# Nanobody substitutions against a bacterial CheW-like domain-containing protein

Target, a bacterial CheW-like domain-containing protein: MQEETKVTVIRISKRLFAVEIKFIREVLPLPKVTRLPNVEPQFYGVFNLRGRIIPLVDIAPVLGLGKQKVEDDFFVVICEVNGKISGLLTEKVLDMRILESELLRIPENDIEENMLPFISSVYKKGKSEPIFVLDMTAVFESSELNKYRFE

Starting nanobody: QVQLVETGGGLVQAGGSLRLSCAASGRLFSMSNMAWFRQAPGTEREFVALITWEGKTKYADSVKGRFVISRDNDKNMAYLQMNSLKSEDTAIYYCGANMRFDYDGLDQEDEYYYWGQGTQVTVSS

The predicted pose of the binder on its target:
Amino acid sequence: MQEETKVTVIRISKRLFAVEIKFIREVLPLPKVTRLPNVEPQFYGVFNLRGRIIPLVDIAPVLGLGKQKVEDDFFVVICEVNGKISGLLTEKVLDMRILESELLRIPENDIEENMLPFISSVYKKGKSEPIFVLDMTAVFESSELNKYRFE
Amino acid sequence: QVQLVETGGGLVQAGGSLRLSCAASGRLFSMSNMAWFRQAPGTEREFVALITWEGKTKYADSVKGRFVISRDNDKNMAYLQMNSLKSEDTAIYYCGANMRFDYDGLDQEDEYYYWGQGTQVTVSS
């Protein structure tokens, strides 16, 4: 039968994105962050989550959308992909839902070119705002997020 | 954000029943795991019951078979039905919430980010 796609829907730079729940470990309000000086805009800082140091990243620059203005009411979506863990900064977490597979479409050239490598599908239901399903492996393996890990 | 308010506490005779309610504000209730903890004077908060956002439940051994946790996502409510109450159930009952998707350790109080103010349950003999 049709495969279930369970996601958490988040807002980044006025657009809706979906993260598949299988990659999510935790959603929490923005904690007290140790900021990282002199780094690329996608690297915001780190925080201690129960003894584990978690890097906080803004993926908006990775998607070609410009740096988010991080506010005190932001959320962090803690994701783990192939043993790599990072918290994604988001201005808003909307809900958790199941995306009907018949409403998922392959991304076309009508989405922003810089986003295309990081979107696995686009969800559209009637006249609602589209939801871009993130390819979390592509995001976590992007050169932008791995710039400092290979030094 | 999630704000939690407990209601339904009070004085009840041993053997009686009481239903606690936890009202949550905000859109994130359906993503939240909900738990009840209790604290008697001079003790640490102890786990009572939890219900995950998917509806899975767990109970402390001391309440198993007597207490039932449930949730109503349409009303943003979690409930604790307490039956066959005993004097040792006397405590302040707290509702807690988190948005963990890994369910290990959800019976630990430090896994919860949001707490209500508590409601007193007193069981008289």
């Amino acid at each position: 039968m049709q495969e279930e796609t369970k996601v958490t829907v988040i807002r980044i730079s006025k657009r809706l994105f979906a993260v598949e729940i299988k990659f999510i470990r935790e959603v929490l309000p923005l904690p007290k962050v140790t900021r990282l000086p002199n780094v690329e805009p996608q690297f915001y800082g780190v925080f201690n989550l129960r003894g584990r140091i978690i890097p906080l990243v803004d993926i908006a620059p990775v998607l070609g959308l410009g740096k988010q203005k991080v506010e005190d009411d932001f959320f962090v979506v803690i994701c783990e992909v192939n043993g790599k863990i990072s918290g994604l900064l988001t201005e808003k977490v909307l809900d958790m839902r199941i995306l009907e597979s018949e409403l998922l479409r392959i991304p076309e050239n009508d989405i922003e070119e810089n986003m295309l490598p990081f979107i696995s599908s686009v969800y559209k239901k009637g006249k609602s705002e589209p939801i871009f399903v993130l390819d979390m492996t592509a995001v976590f393996e992007s050169s932008e997020l791995n710039k400092y890990r290979f030094e | 954000q999630v704000q939690l308010v407990e209601t339904g506490g009070g004085l009840v005779q041993a053997g009686g029943s009481l239903r606690l309610s936890c009202a949550a504000s905000g859109r994130l209730f359906s993503m939240s795991n909900m738990a009840w903890f209790r604290q008697a004077p001079g003790t640490e908060r102890e786990f009572v019951a939890l219900i995950t956002w998917e509806g899975k439940t767990k109970y402390a051994d001391s309440v198993k078979g007597r207490f039932v946790i449930s949730r109503d996502n349409d009303k943003n409510m979690a409930y604790l039905q307490m039956n066959s109450l005993k004097s040792e159930d006397t405590a302040i009952y707290y509702c807690g919430a988190n948005m963990r998707f890994d369910y290990d350790g959800l019976d630990q109080e430090d896994e919860y980010y949001y707490w209500g103010q508590g409601t007193q349950v007193t069981v008289s003999s």

The site lies mostly on target strands. One stretch, Ile21 to Pro29, faces the nanobody's CDR3, with target Arg50 alongside. A second patch, including Phe75 and Val93 to Met96, meets CDR1 and CDR2. Residues are numbered sequentially along each chain, without an antibody numbering scheme.

All structures and binding outcomes here are computed, and none comes from an experiment. Each variant is made from, and compared with, the baseline, meaning the best design so far. Substitutions are always in the nanobody.

## Phe101 to Asp

Phe101 to Asp, in CDR3, is predicted to diminish binding greatly. The phenylalanine rests against target Ile21, Ile24, Arg25 and Met96, and its backbone hydrogen-bonds to that of Arg25. With aspartate, the complex cannot be modelled reliably. A small charged group is probably a poor match for this largely hydrophobic spot.

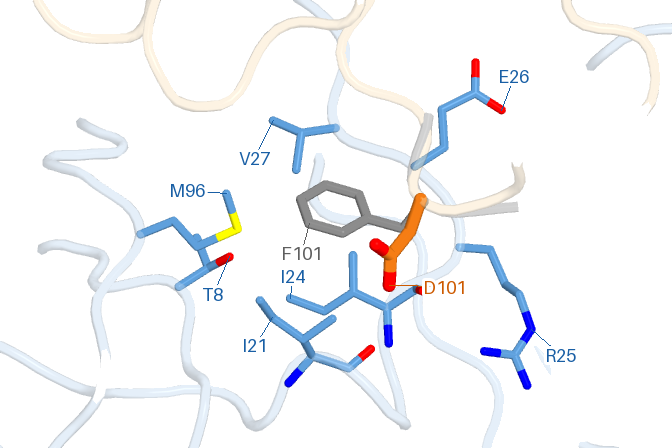
Phe101 to Asp, overlaid on the baseline pose near target Ile21, Ile24, Arg25 and Met96, with the old side chain gray, the new one orange and target residues blue. Each close-up shows one of several predicted models, with close polar atoms joined by dashes; the description keeps to bonds found in a majority of the models.

## Tyr113 to Ala

Changing CDR3's Tyr113 to Ala gives a poorer predicted binder. Tyrosine hydrogen-bonds to target Glu26 and lies against both Glu26 and target Leu28, whereas alanine makes no lasting contact. A methyl group seems too short to replace either the ring or its hydroxyl.

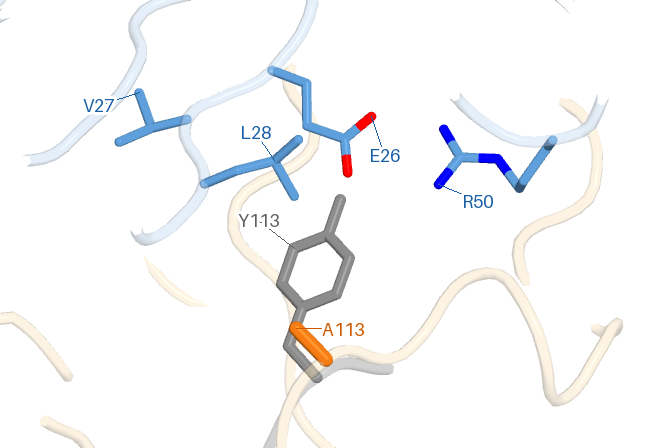
Tyr113 to Ala, with target Glu26, Val27, Leu28 and Arg50.

## Asp102 to Leu

With Asp102 to Leu in CDR3, predicted binding is essentially unchanged. Aspartate only grazes target Arg25, while leucine settles against it. The closer contact brings no evident gain, and the baseline keeps aspartate.

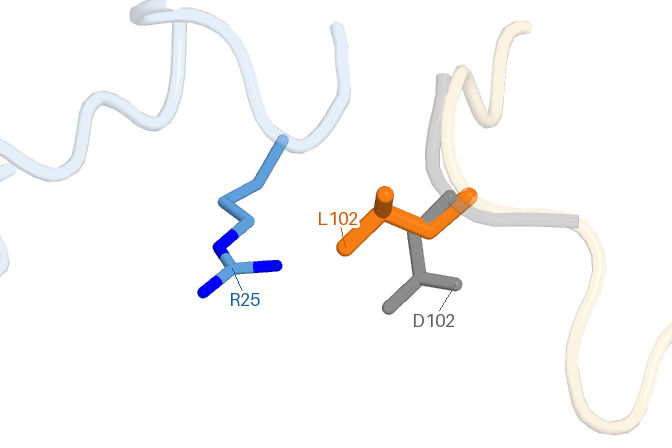
Asp102 to Leu beside target Arg25.

## Leu28 to Ile

Leu28 to Ile, in CDR1, ranks about level with the baseline. Leucine touches target Phe75 and Val93. Isoleucine keeps only Val93, while nanobody Met31 picks up target Thr8. Either the Phe75 contact matters little or the new one offsets it. Leucine stays.

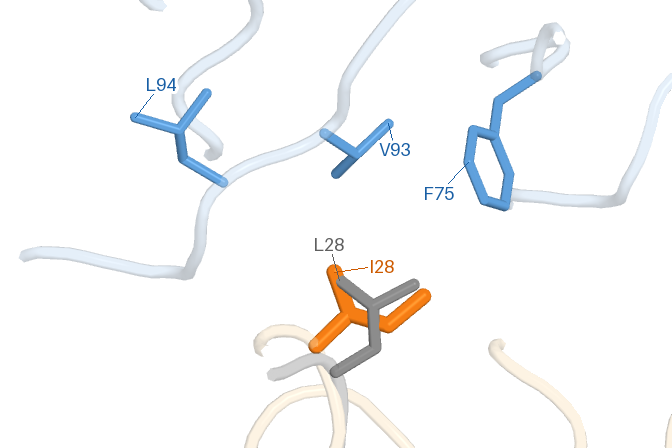
Leu28 to Ile, with target Phe75, Val93 and Leu94.

## Leu28 to Val

Shortening nanobody Leu28 to Val also leaves predicted binding about the same. Valine holds target Val93 but not Phe75. Nearby, nanobody Ser30 gains a hydrogen bond to target Asp95, and nanobody Met31 trades target Val93 for Thr8. CDR1 appears to accommodate several aliphatic shapes here, and leucine is retained.

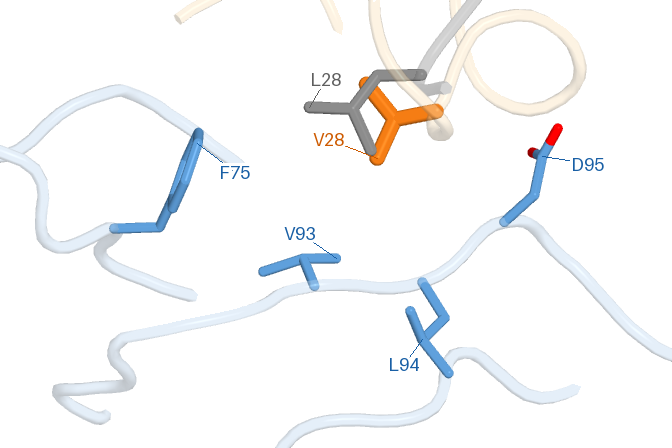
Leu28 to Val, with target Phe75, Val93, Leu94 and Asp95.

## Tyr114 to Leu

Tyr114 to Leu, in CDR3, makes no appreciable difference to predicted binding. The tyrosine leans on target Pro29, and leucine has no consistent partner on the target. That contact looks dispensable in this design, although the baseline keeps it.

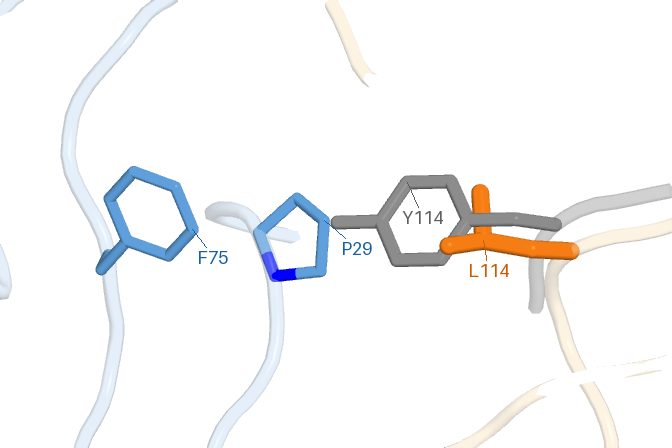
Tyr114 to Leu near target Pro29 and Phe75.

## Ser30 to Pro and Arg100 to Asn

Together, Ser30 to Pro in CDR1 and Arg100 to Asn in CDR3 are predicted to boost binding. Both become part of the baseline.

Position 30 only brushes target Met96, before and after. Arg100 forms a salt bridge with target Glu26 but also sits near the positive target Arg50. Asparagine stays against Glu26 with neither charge interaction. Elsewhere, nanobody Met31 reaches target Thr8, and two like-charge pairs appear: nanobody Arg27 with target Arg97, and nanobody Glu111 with target Glu26.

Relieving repulsion from Arg50 may help, as may proline's stiffening of CDR1, but neither substitution is tested alone.

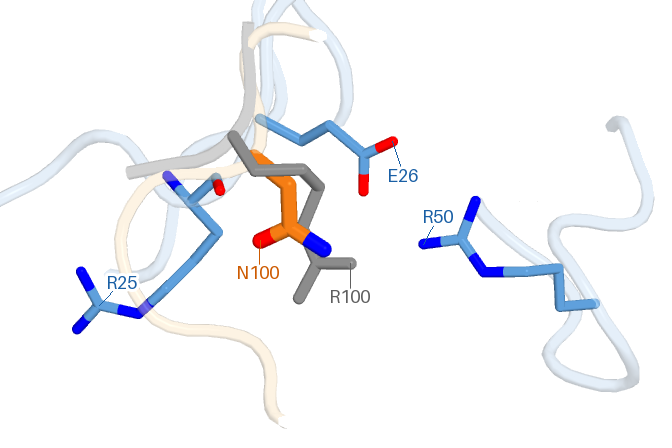
Arg100 to Asn, with target Arg25, Glu26 and Arg50.

## Asn100 to Asp

The variant carrying Asn100 to Asp is expected to be a much weaker binder. Asparagine lies against target Glu26, while the aspartate variant yields no dependable binding arrangement. The two side chains are almost the same size, so repulsion from Glu26 is the likely cause. Asparagine remains.

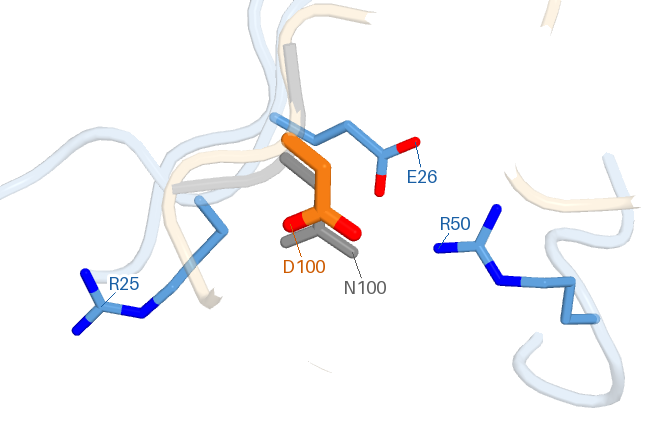
Asn100 to Asp, with target Arg25, Glu26 and Arg50.

## Phe101 to Leu

Predicted binding is sharply reduced by Phe101 to Leu. Leucine preserves the backbone hydrogen bond to target Arg25 and the contact with Ile24, but loses Ile21. Nanobody Tyr113 gains a hydrogen bond to target Arg50, and nanobody Arg27 parts from target Arg97, yet these do not compensate. Taken with the aspartate result, this suggests that the spot needs the reach of an aromatic ring as well as hydrophobicity.

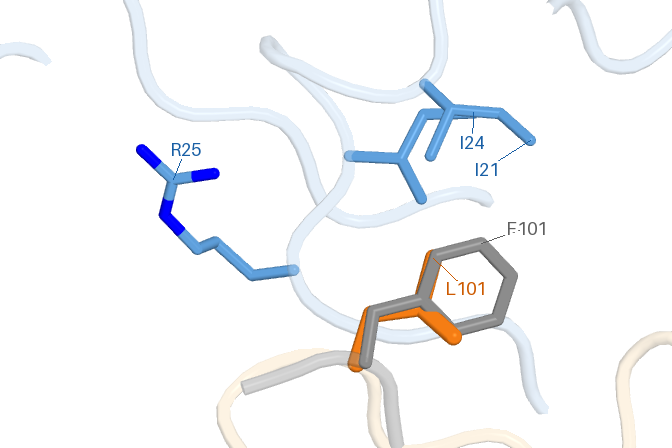
Phe101 to Leu, with target Ile21, Ile24 and Arg25.

## Arg27 to Lys

Arg27 to Lys, in CDR1, ranks much the same as the baseline. Arginine forms a salt bridge with target Asp95 while sitting close to target Arg97. Lysine does neither and just skims target Leu94. The lost attraction and lost repulsion may roughly cancel. Arginine is kept.

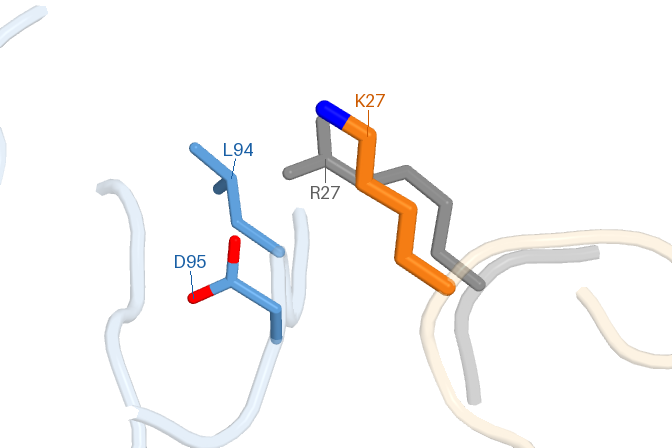
Arg27 to Lys near target Leu94 and Asp95.

## Asn100 to His

Asn100 to His produces a poorer predicted binder. Histidine keeps the contact with target Glu26 and adds a hydrogen bond to it. However, nanobody Asp110 comes away from target Arg50 and nanobody Tyr113 stops packing against Glu26, although nanobody Glu111 also leaves that like charge. The ring may unsettle its CDR3 neighbours at a cost greater than the bond repays.

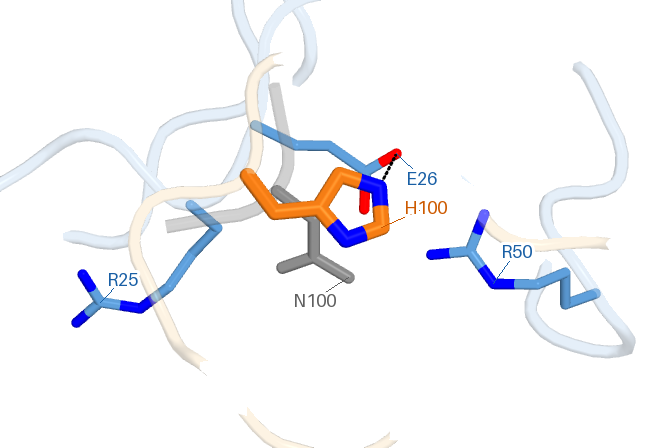
Asn100 to His, with target Arg25, Glu26 and Arg50.

## Glu111 to Phe

With Glu111 to Phe in CDR3, predicted binding is improved, and the variant becomes the baseline. Glutamate forms a salt bridge with target Arg50 but lies near the negative target Glu26. Phenylalanine keeps the packing against Arg50 and carries no charge. Hydrogen bonds appear from nanobody Asn100 to Glu26 and from nanobody Tyr113 to Arg50, while nanobody Asp110 loses touch with Arg50.

Aromatic rings can interact favorably with arginine, so phenylalanine plausibly suits Arg50 without repelling Glu26.

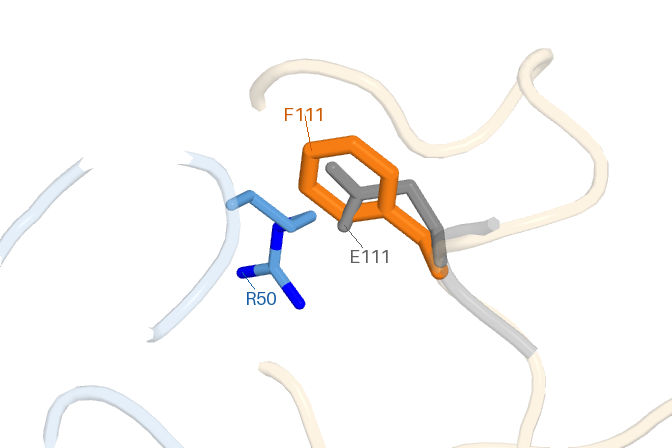
Glu111 to Phe beside target Arg50.

## Tyr113 to His

Tyr113 to His leaves predicted binding roughly unchanged. In this baseline, tyrosine hydrogen-bonds to target Glu26 and Arg50 and lies against target Glu26, Leu28 and Pro29. Histidine retains the Glu26 hydrogen bond and the Leu28 and Pro29 contacts, and nanobody Asp110 returns to Arg50. A smaller polar ring apparently does the essential work, but without an advantage, so tyrosine stays.

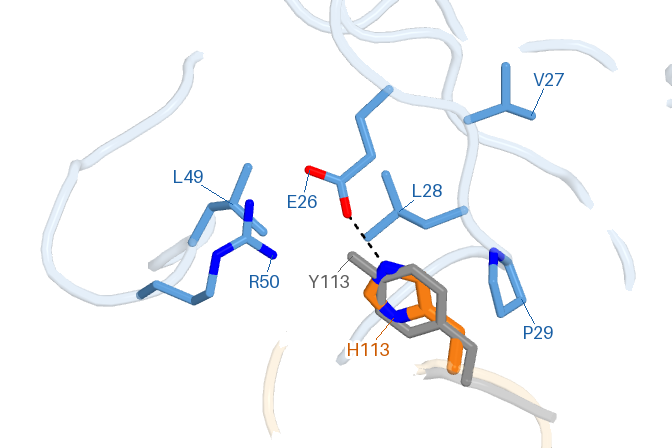
Tyr113 to His, with target Glu26, Leu28, Pro29 and Arg50.

## Tyr103 to Gly

The variant with Tyr103 to Gly in CDR3 is expected to be a stronger binder, and it is carried forward. Neither residue makes a sustained contact with the target, and the only gain is nanobody Asp110 against target Arg50. The contacts do little to explain this result. Glycine may let the loop adopt a more suitable shape.

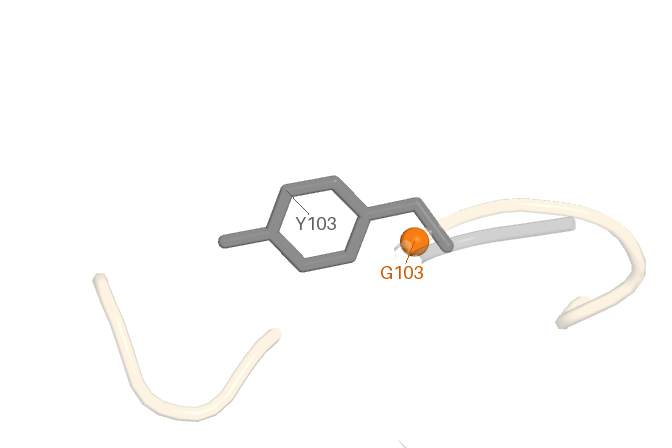
Tyr103 to Gly, with no target residue near enough to be drawn.

## Tyr113 to Met

Tyr113 to Met ranks far lower than the baseline. Methionine touches only target Leu28, giving up the hydrogen bonds to Glu26 and Arg50 and the packing against Glu26 and Pro29. A flexible nonpolar chain seems unable to stand in for a polar ring. The contacts do not explain why the drop exceeds alanine's, which comes from a different baseline.

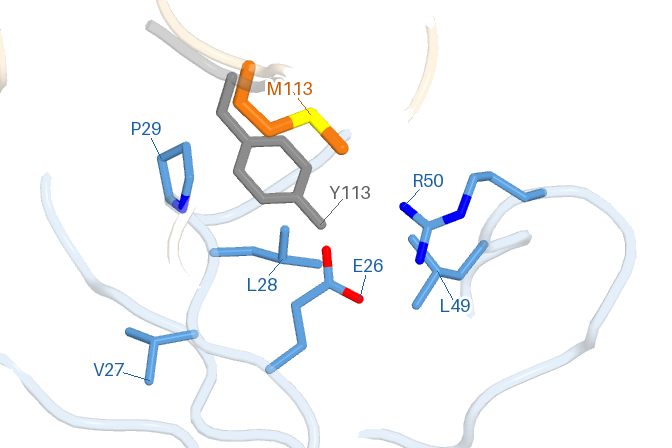
Tyr113 to Met, with target Glu26, Leu28, Pro29 and Arg50.

## Phe111 to Trp and Tyr114 to Leu

Combining Phe111 to Trp with Tyr114 to Leu, both in CDR3, is predicted to diminish binding substantially. Tryptophan still lies against target Arg50, but leucine loses target Pro29, and nanobody Tyr113 loses both its hydrogen bond and its packing with target Glu26.

Leu114 alone is neutral in the starting design, which casts suspicion on the bulkier tryptophan. The baseline has since changed, however, so either substitution or their combination could be responsible. Neither is kept.

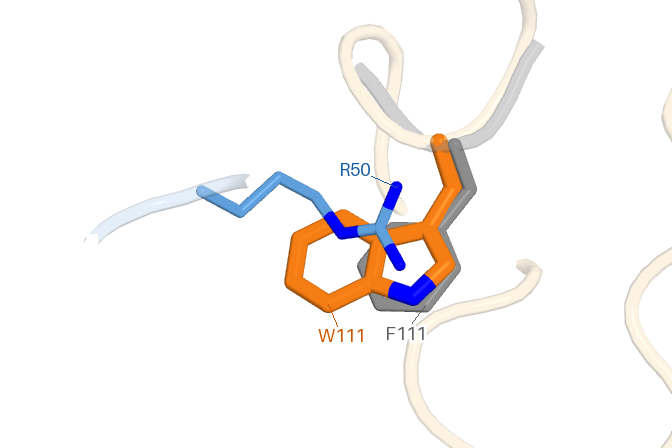
Phe111 to Trp beside target Arg50.

## Tyr113 to Arg

Tyr113 to Arg makes a much poorer predicted binder. Arginine preserves the contacts with target Leu28 and Pro29, but loses both of tyrosine's hydrogen bonds and brings a positive charge close to target Arg50. Repulsion probably adds to the damage. Among the replacements tried here, only histidine keeps a ring and the bond to target Glu26, and only histidine is tolerated.

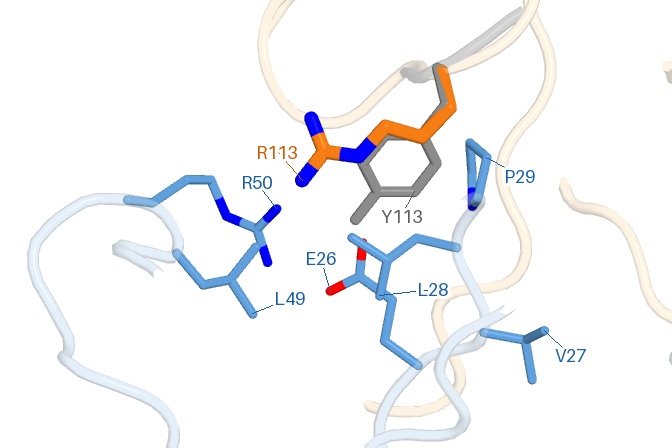
Tyr113 to Arg, with target Glu26, Leu28, Pro29 and Arg50.

## Arg27 to Lys

On the present baseline, Arg27 to Lys again leaves predicted binding about where it is. Lysine gives up both the salt bridge to target Asp95 and the proximity to target Arg97, making only glancing contact with Leu94. The same trade appears to balance out, and arginine stays.

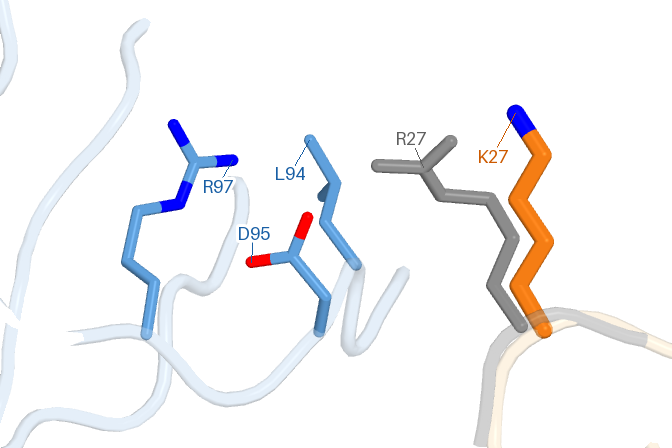
Arg27 to Lys, with target Leu94, Asp95 and Arg97.

## The resulting design

The best design carries Ser30 to Pro, Arg100 to Asn, Tyr103 to Gly and Glu111 to Phe. It ranks far higher than the starting nanobody in predicted binding, and its interface is modelled with confidence.

Final nanobody: QVQLVETGGGLVQAGGSLRLSCAASGRLFPMSNMAWFRQAPGTEREFVALITWEGKTKYADSVKGRFVISRDNDKNMAYLQMNSLKSEDTAIYYCGANMNFDGDGLDQEDFYYYWGQGTQVTVSS

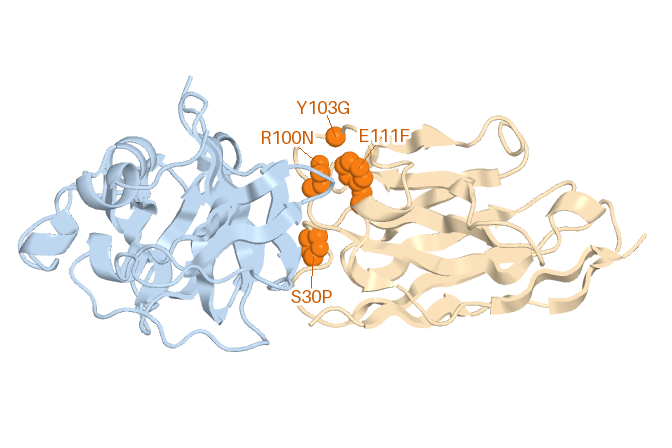
The whole final complex, with the target pale blue, the nanobody pale orange and the side chains that differ from the start as orange spheres.

## What this target wants from a binder

The predictions favor a CDR3 running along the target strand, with backbone hydrogen bonds from nanobody Met99 to target Val27 and from nanobody Phe101 to target Arg25. Position 101 is best served by phenylalanine, which reaches target Ile21 and Ile24. Position 113 calls for a polar ring, tyrosine or histidine, that bonds to target Glu26 and covers target Leu28 and Pro29.

Around the oppositely charged target Glu26 and Arg50, the predictions favor neutral side chains, probably because a charge drawn to one can be repelled by the other. Asparagine suits nanobody position 100 and phenylalanine suits 111. Away from direct contact, glycine is preferred to tyrosine at 103.

On the second patch, nanobody Met31 and Trp53 cover target Met96 and its surroundings, though neither is varied. Pro30 is retained without separate evidence of benefit. Nanobody positions 27, 28 and 102 tolerate the substitutions tried, as does 114 when changed alone.

The predictions argue against aspartate or leucine at 101, aspartate or histidine at 100, alanine, methionine or arginine at 113, and tryptophan at 111 paired with leucine at 114.